Shaping a minibinder against a Mycoplasmopsis membrane protein

The target was an integral membrane protein from Mycoplasmopsis, with this sequence: MITKVNNNSSSAVKNRWKFRYSSSNTTYLMANLSIYLAWFILSATVPNIGYLNLGYTQITYLAALTVIATFHLGFVGNISVGLFFGLSSWFAAYIYGIPKYQYFDLSVIPRVEVALGVYVLFWVFNVFKKPAVWKLALLGVLSTMLNHYFVFFAQYLHELIRPGDLGKNGVPPIAVWLFVRLFNIISEPILGGMLLFAMYPALIALREQFKSVKKLYY

The starting binder had 65 residues: DDDDSDDDEEFLDALFKDLGVEDPDPFMRDAGRRAYQAYMKYHRERGEDPTIEDAKDPILDVLQQ

The predicted pose of the binder on its target:
């Protein structure tokens, strides 16, 4: 007889197989989260990895990684990578000596909000159930736009709560911010969209390979 | 008053010198000019008289996000 046909005395064995199956999915999750974390640490410490230096400004695609992680690892990937993005940005501010972004509410919280916004947009566009390349590319675009808006609005909220705390360089007038960030506001969504467009075949292949993990985290 | 034109160019020269950019393209130069003009308009409407150095640091901070 095949050993899989078991009586009541084998219930503990079934539960061990469930835990092994679940533990295997957890191992996959932790391994891939470690890869995302390593990329954010690398981006924070090594120039031109996640922040591409153009001389007069830097552009980044890192917000779009929240889209990639959400599609790849579900909600756990979404919130984890949002946190990795925020913490790495915060850490980078200390490395490069940028006092404004050493504030937790200006670096970390807005990036977690980007991740949550991306997760909501997955529901709005039904991305988990009916994935499409144009949906992921659009979310690549939208994630970078959310990053710009949430980081900017966080500065106004900080000034509302603690007036004068950011000093003379504090919260720029919106017109100043728009003109200074104009290149980034245009180029970063394009970069994010192109990244998701290019990565879509690989993401679909990964998703098909690890369908059991997807069921656990959606 | 042509002072605004000379002032804009002095600001832009200082800005791109600090950024290490020798020959900024016209798009970036126009964006910097408009940011400077917006900064000066905002503060002058509030009765302030900001300097080129006053404008440079906030704009650099936004560029270096």
């Amino acid at each position: 007889m095949i050993t899989k046909v078991n009586n009541n005395s084998s219930s503990a064995v079934k539960n061990r197989w469930k835990f092994r199956y679940s533990s295997s999915n957890t191992t996959y999750l932790m391994a891939n989260l470690s890869i995302y974390l390593a990329w954010f640490i690398l981006s924070a410490t090594v120039p031109n990895i996640g922040y591409l230096n153009l001389g007069y400004t830097q552009i980044t695609y890192l917000a779009a990684l929240t889209v990639i992680a959400t599609f790849h690892l579900g909600f756990v990937g979404n919130i984890s990578v949002g946190l990795f993005f925020g913490l790495s940005s915060w850490f980078a501010a200390y490395i490069y000596g940028i006092p404004k972004y050493q504030y937790f509410d200006l670096s970390v919280i807005p990036r977690v909000e980007v991740a949550l916004g991306v997760y909501v947009l997955f529901w709005v566009f039904n991305v988990f159930k009916k994935p499409a390349v144009w949906k992921l590319a659009l979310l690549g675009v939208l994630s970078t736009m959310l990053n710009h808006y949430f980081v900017f609005f966080a500065q106004y909220l900080h000034e509302l709560i603690r007036p004068g705390d950011l000093g003379k360089n504090g919260v720029p007038p919106i017109a100043v911010w728009l003109f200074v960030r104009l290149f980034n506001i245009i180029s970063e969504p394009i970069l994010g969209g192109m990244l998701l467009f290019a990565m879509y075949p690989a993401l679909i292949a990964l998703r098909e390979q690890f369908k059991s993990v997807k069921k656990l985290y959606y | 008053d042509d002072d605004d034109s000379d002032d804009d160019e002095e600001f832009l020269d200082a800005l791109f010198k600090d950024l290490g950019v020798e020959d900024p393209d016209p798009f970036m130069r126009d964006a910097g000019r408009r940011a400077y003009q917006a900064y000066m308009k905002y503060h002058r409407e509030r009765g302030e008289d900001p300097t080129i150095e006053d404008a440079k640091d906030p704009i650099l901070d936004v560029l270096q996000q």

The target's site centred on a largely hydrophobic helical stretch from A175 to F183. Around it lay a loop carrying K168, N169, P172 and P173, another carrying Y56, and the helical residues K100 and Y101. All structures and binding effects described here were predicted by computation, and none was measured.

The first design, A31L in the binder's second helix, scored above the start and was kept. Alanine had only grazed target F179, whereas leucine rested against target L182, displacing binder F27 as its partner. The longer side chain probably reached this greasy surface better.

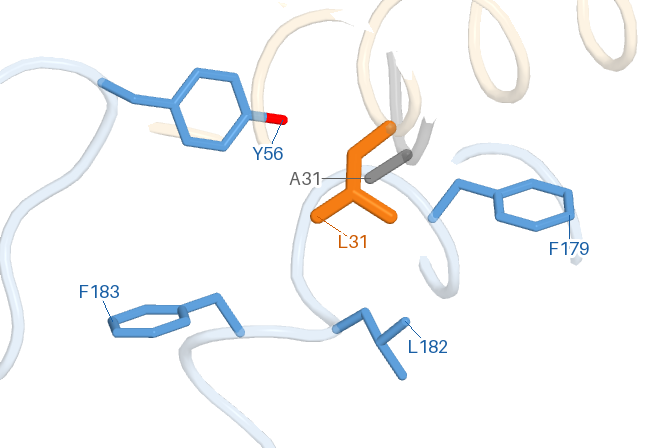
A31L beside target F179 and L182, with the old side chain gray, the new one orange and target residues blue. Throughout, dashed lines are the polar contacts of just the one model drawn; the discussion ignores those that don't recur across predictions.

At the same position, L31Y scored below the best design so far. Leucine had lain against target L182, but the tyrosine variant could not be placed reliably, so contacts could not explain the drop.

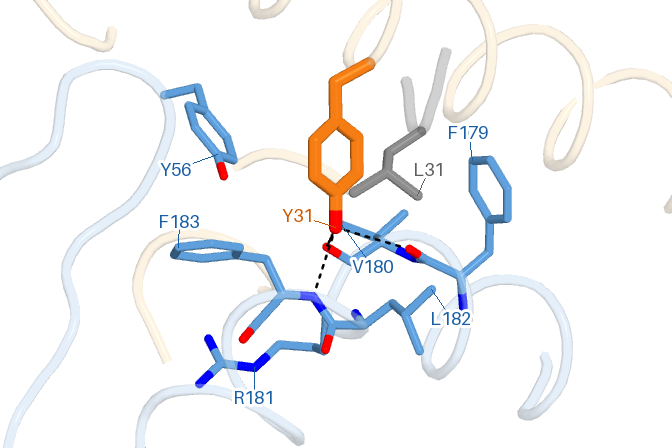
L31Y among target Y56, F179, L182 and F183.

G32R+H43Y, both in the second helix, scored above the leucine design and was carried forward. Neither original residue had touched the target consistently. Arginine now hydrogen-bonded to the backbone of target Y56 and V180, tyrosine leaned on target P173, and binder M28 reached target T57. Arginine can bridge backbone carbonyls, and aromatic rings sit well on proline, so either mutation could have helped.

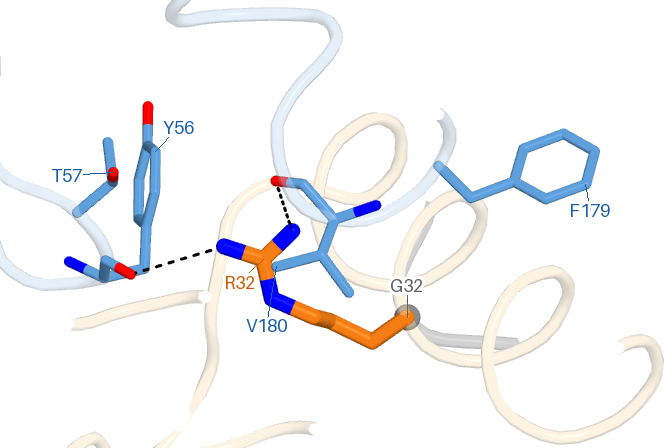
G32R with target Y56, T57, F179 and V180.

In the third helix, L63Q scored far below the best design so far. Leucine had covered target V180 and made a backbone hydrogen bond to target R181. Glutamine left the binding arrangement uncertain, perhaps because a polar amide suited that nonpolar contact poorly.

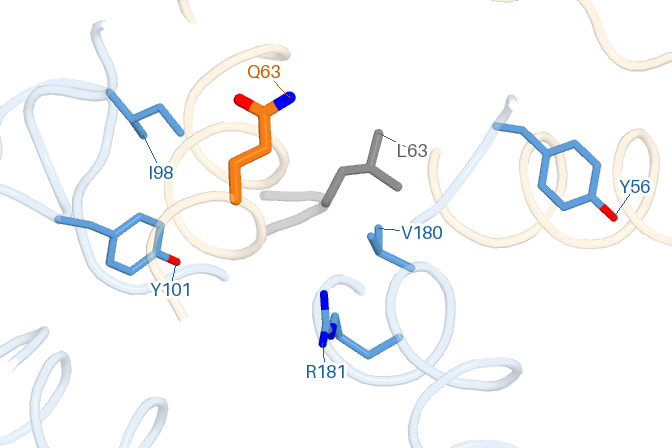
L63Q laid onto the earlier design's pose, near target Y56, V180 and R181.

The pair A35Y+D61F scored far below as well. In the second helix, binder A35 had lightly touched target V176, F179 and V180. In the third, binder D61 had met target K100 and hydrogen-bonded to target Y101 and N169. No dependable complex emerged; crowding at 35 and lost polar bonds at 61 were both plausible causes.

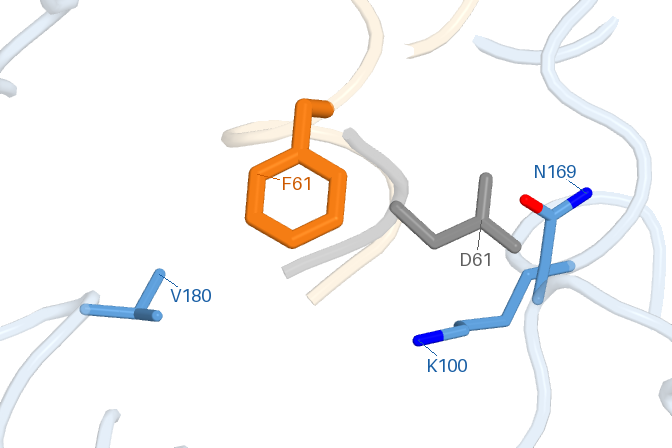
D61F with target K100, N169 and V180.

With L31W+R32V, the binder scored far below the best design so far. Tryptophan retained target L182 and added packing and a hydrogen bond at target F179. Valine, however, merely brushed target Y56, giving up arginine's hydrogen bonds, and binder M28 lost target T57 and F183. The missing bridge or the bulky ring may have outweighed the gains.

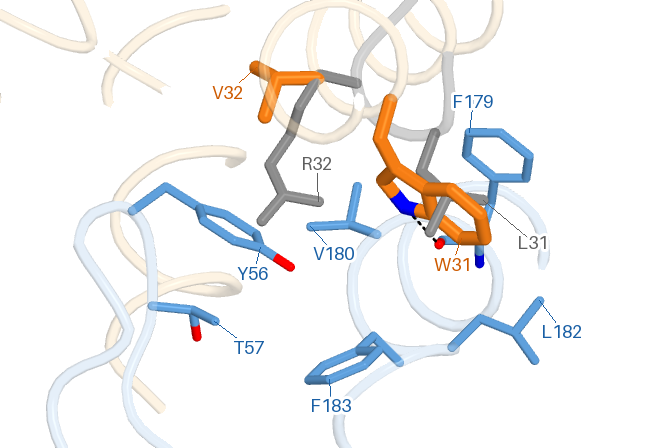
L31W+R32V near target Y56, F179, V180 and L182.

I59L+D61Y, in the third helix, scored below the best design so far. Leucine held target V180 as isoleucine had, but tyrosine traded aspartate's contacts with target K100, Y101 and N169 for packing against target I98. Nearby hydrogen bonds to target W177 and R181 also vanished, suggesting a cost in polar contacts.

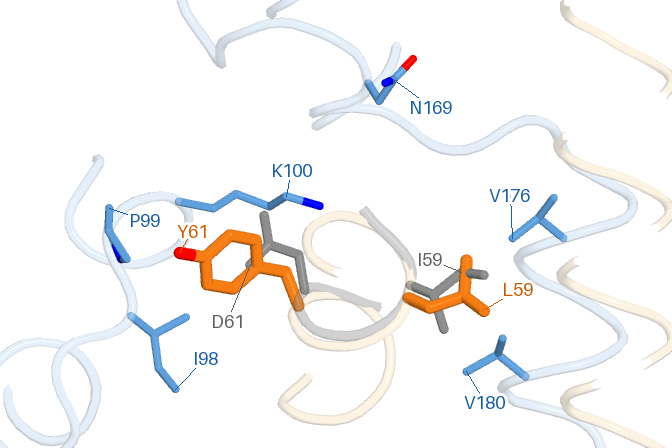
I59L+D61Y with target I98, K100, N169 and V180.

P58S+V62I, in the same helix, scored far above the best design so far and replaced it. Serine settled against target N169, which proline had scarcely reached. Isoleucine kept valine's contacts with target P172, W177, V180 and R181 and added V176. Binder D61 gained a salt bridge to target K100, although some contacts elsewhere lapsed. Removing a helical proline and filling a hydrophobic hollow could each have contributed.

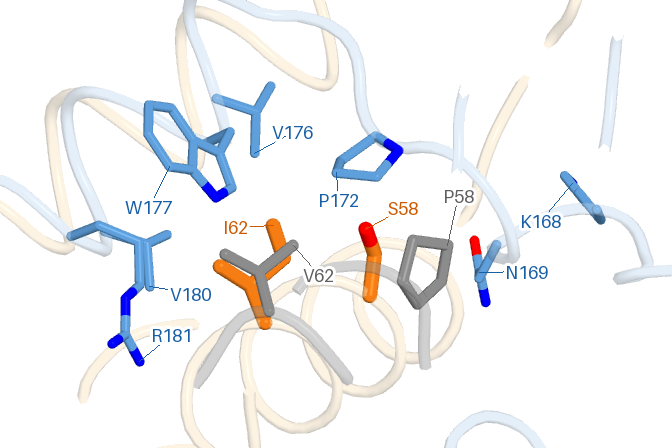
P58S+V62I among target N169, P172, V176, W177 and V180.

V21T+D54P scored far below this new best. Binder V21, in a loop, had touched target G55, and binder D54, in the third helix, had formed a salt bridge with target K168. The variant had no trustworthy placement. Proline removed the charge and may have disturbed the helix, though threonine's share remained unknown.

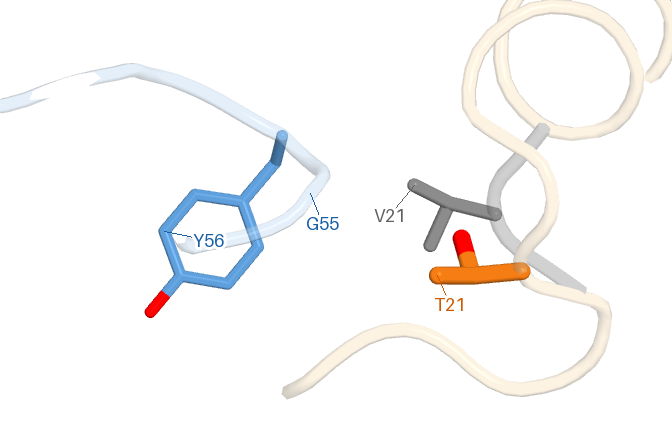
V21T laid onto the earlier design's pose, beside target G55 and Y56.

The design carrying I62N+Q64S scored below the best design so far. Asparagine hydrogen-bonded to target K100 but stopped packing against target V176, W177, V180 and R181. Serine exchanged glutamine's contact with target I98 for a backbone hydrogen bond to target Y101. The new polar bonds apparently did not repay the lost packing.

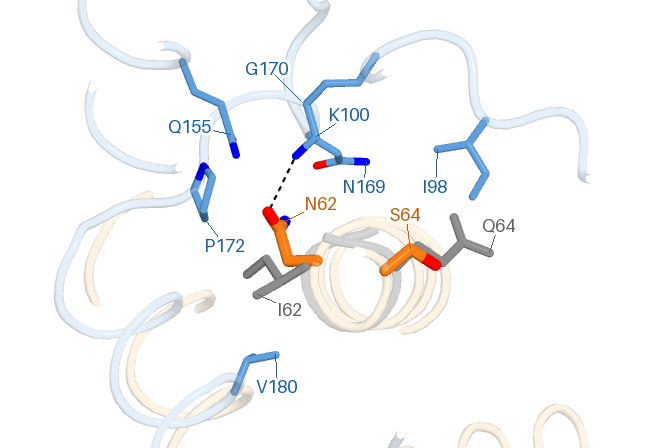
I62N+Q64S with target I98, K100, P172 and V180.

On its own, A35K scored far below the best design so far. Alanine had sat just within reach of target V176, F179 and V180, and with lysine no clear binding mode was found. A long, charged side chain probably fitted badly there, consistent with the crowding suspected for tyrosine.

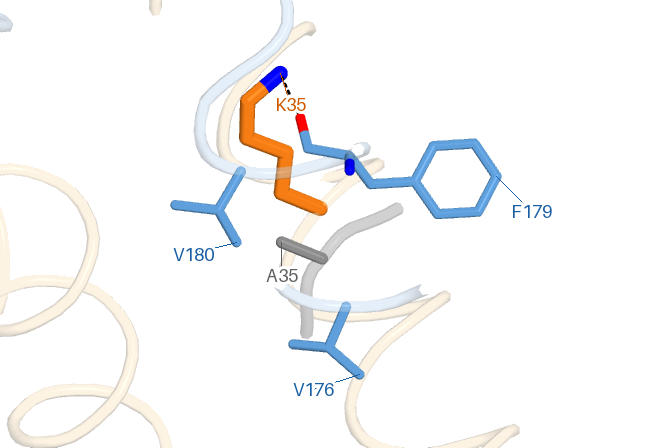
A35K beside target V176, F179 and V180.

I62T+Q64A scored about level with the best design so far and was not kept. Threonine lost target P172 and V176 but held W177, V180 and R181, while alanine still met target I98. Branched like isoleucine, threonine seemed to preserve packing that asparagine had not.

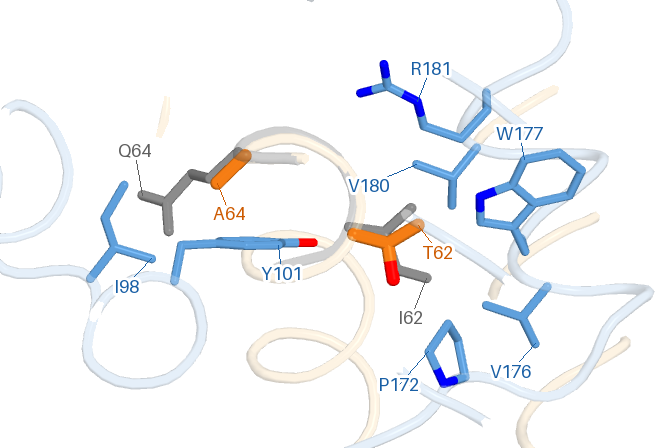
I62T+Q64A near target I98, W177, V180 and R181.

In the loop before the second helix, D25P scored above the best design so far and was adopted. Aspartate had only skimmed target Y56, whereas proline nestled against it, and binder F27 gained contact with target F183. Proline's nonpolar ring likely suited the aromatic surface and may have stiffened the loop.

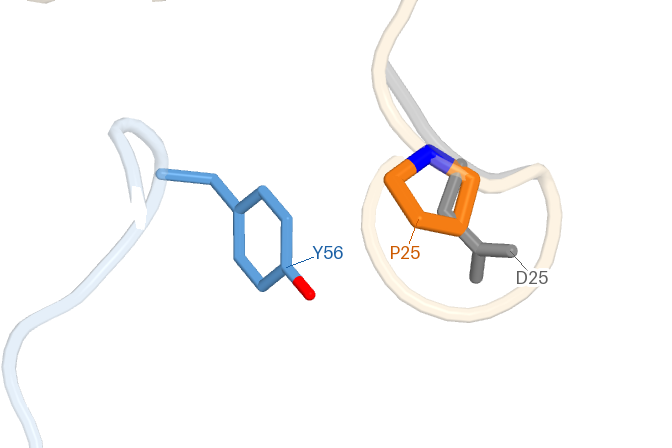
D25P beside target Y56.

F27M+R34S, in the second helix, scored about the same as that design, which stayed in place. Methionine made fainter contact with target F183 than phenylalanine had, and serine touched target F179 as arginine had. Neither original side chain appeared essential.

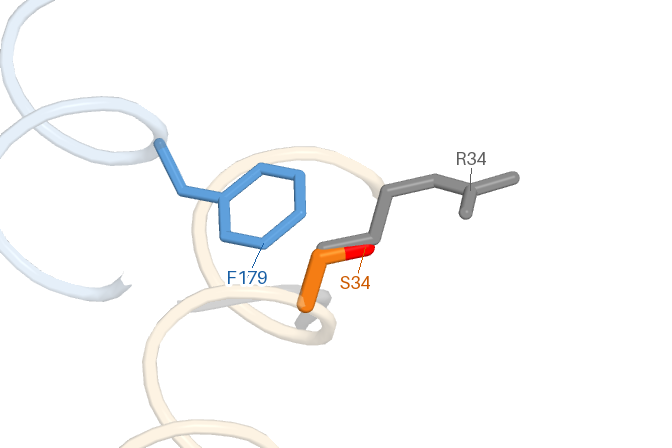
R34S beside target F179.

D61N scored on a par with the best design so far and was not retained. A hydrogen bond to target K100 replaced the salt bridge, and binder Q65 lost its bond to the backbone of target H148. A neutral polar partner for the lysine seemed sufficient.

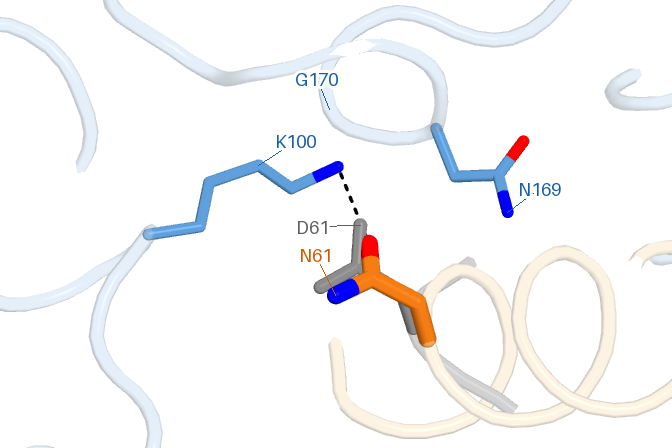
D61N with target K100, N169 and G170.

The best design overall, D25P+A31L+G32R+H43Y+P58S+V62I, scored far above the start: DDDDSDDDEEFLDALFKDLGVEDPPPFMRDLRRRAYQAYMKYYRERGEDPTIEDAKDSILDILQQ

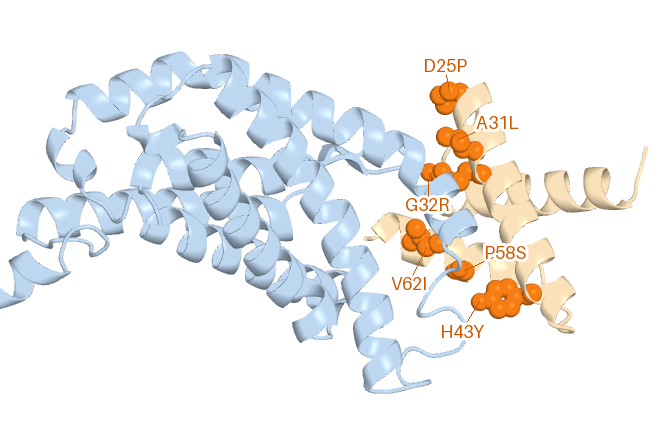
The final complex, with the target pale blue, the binder pale orange and side chains that differ from the start as orange spheres.

The predictions favored moderately sized, mostly nonpolar side chains along the target's hydrophobic helix: binder L31 on target L182, binder I59 and L63 on target V180, and isoleucine or threonine at binder position 62 against target W177, V180 and R181. Around this core they favored binder P25 on target Y56 and a small polar residue at binder position 61 facing target K100. Binder R32, bridging target backbone groups, was favored together with Y43, and binder S58 together with I62, but the credit within each pair remained unresolved.

The predictions also favored leaving binder position 35 small. Designs fared worse with aromatic rings at binder positions 31 or 61, amides at 62 or 63, valine at 32, or threonine at 21 with proline at 54, although several of these were seen only alongside another mutation.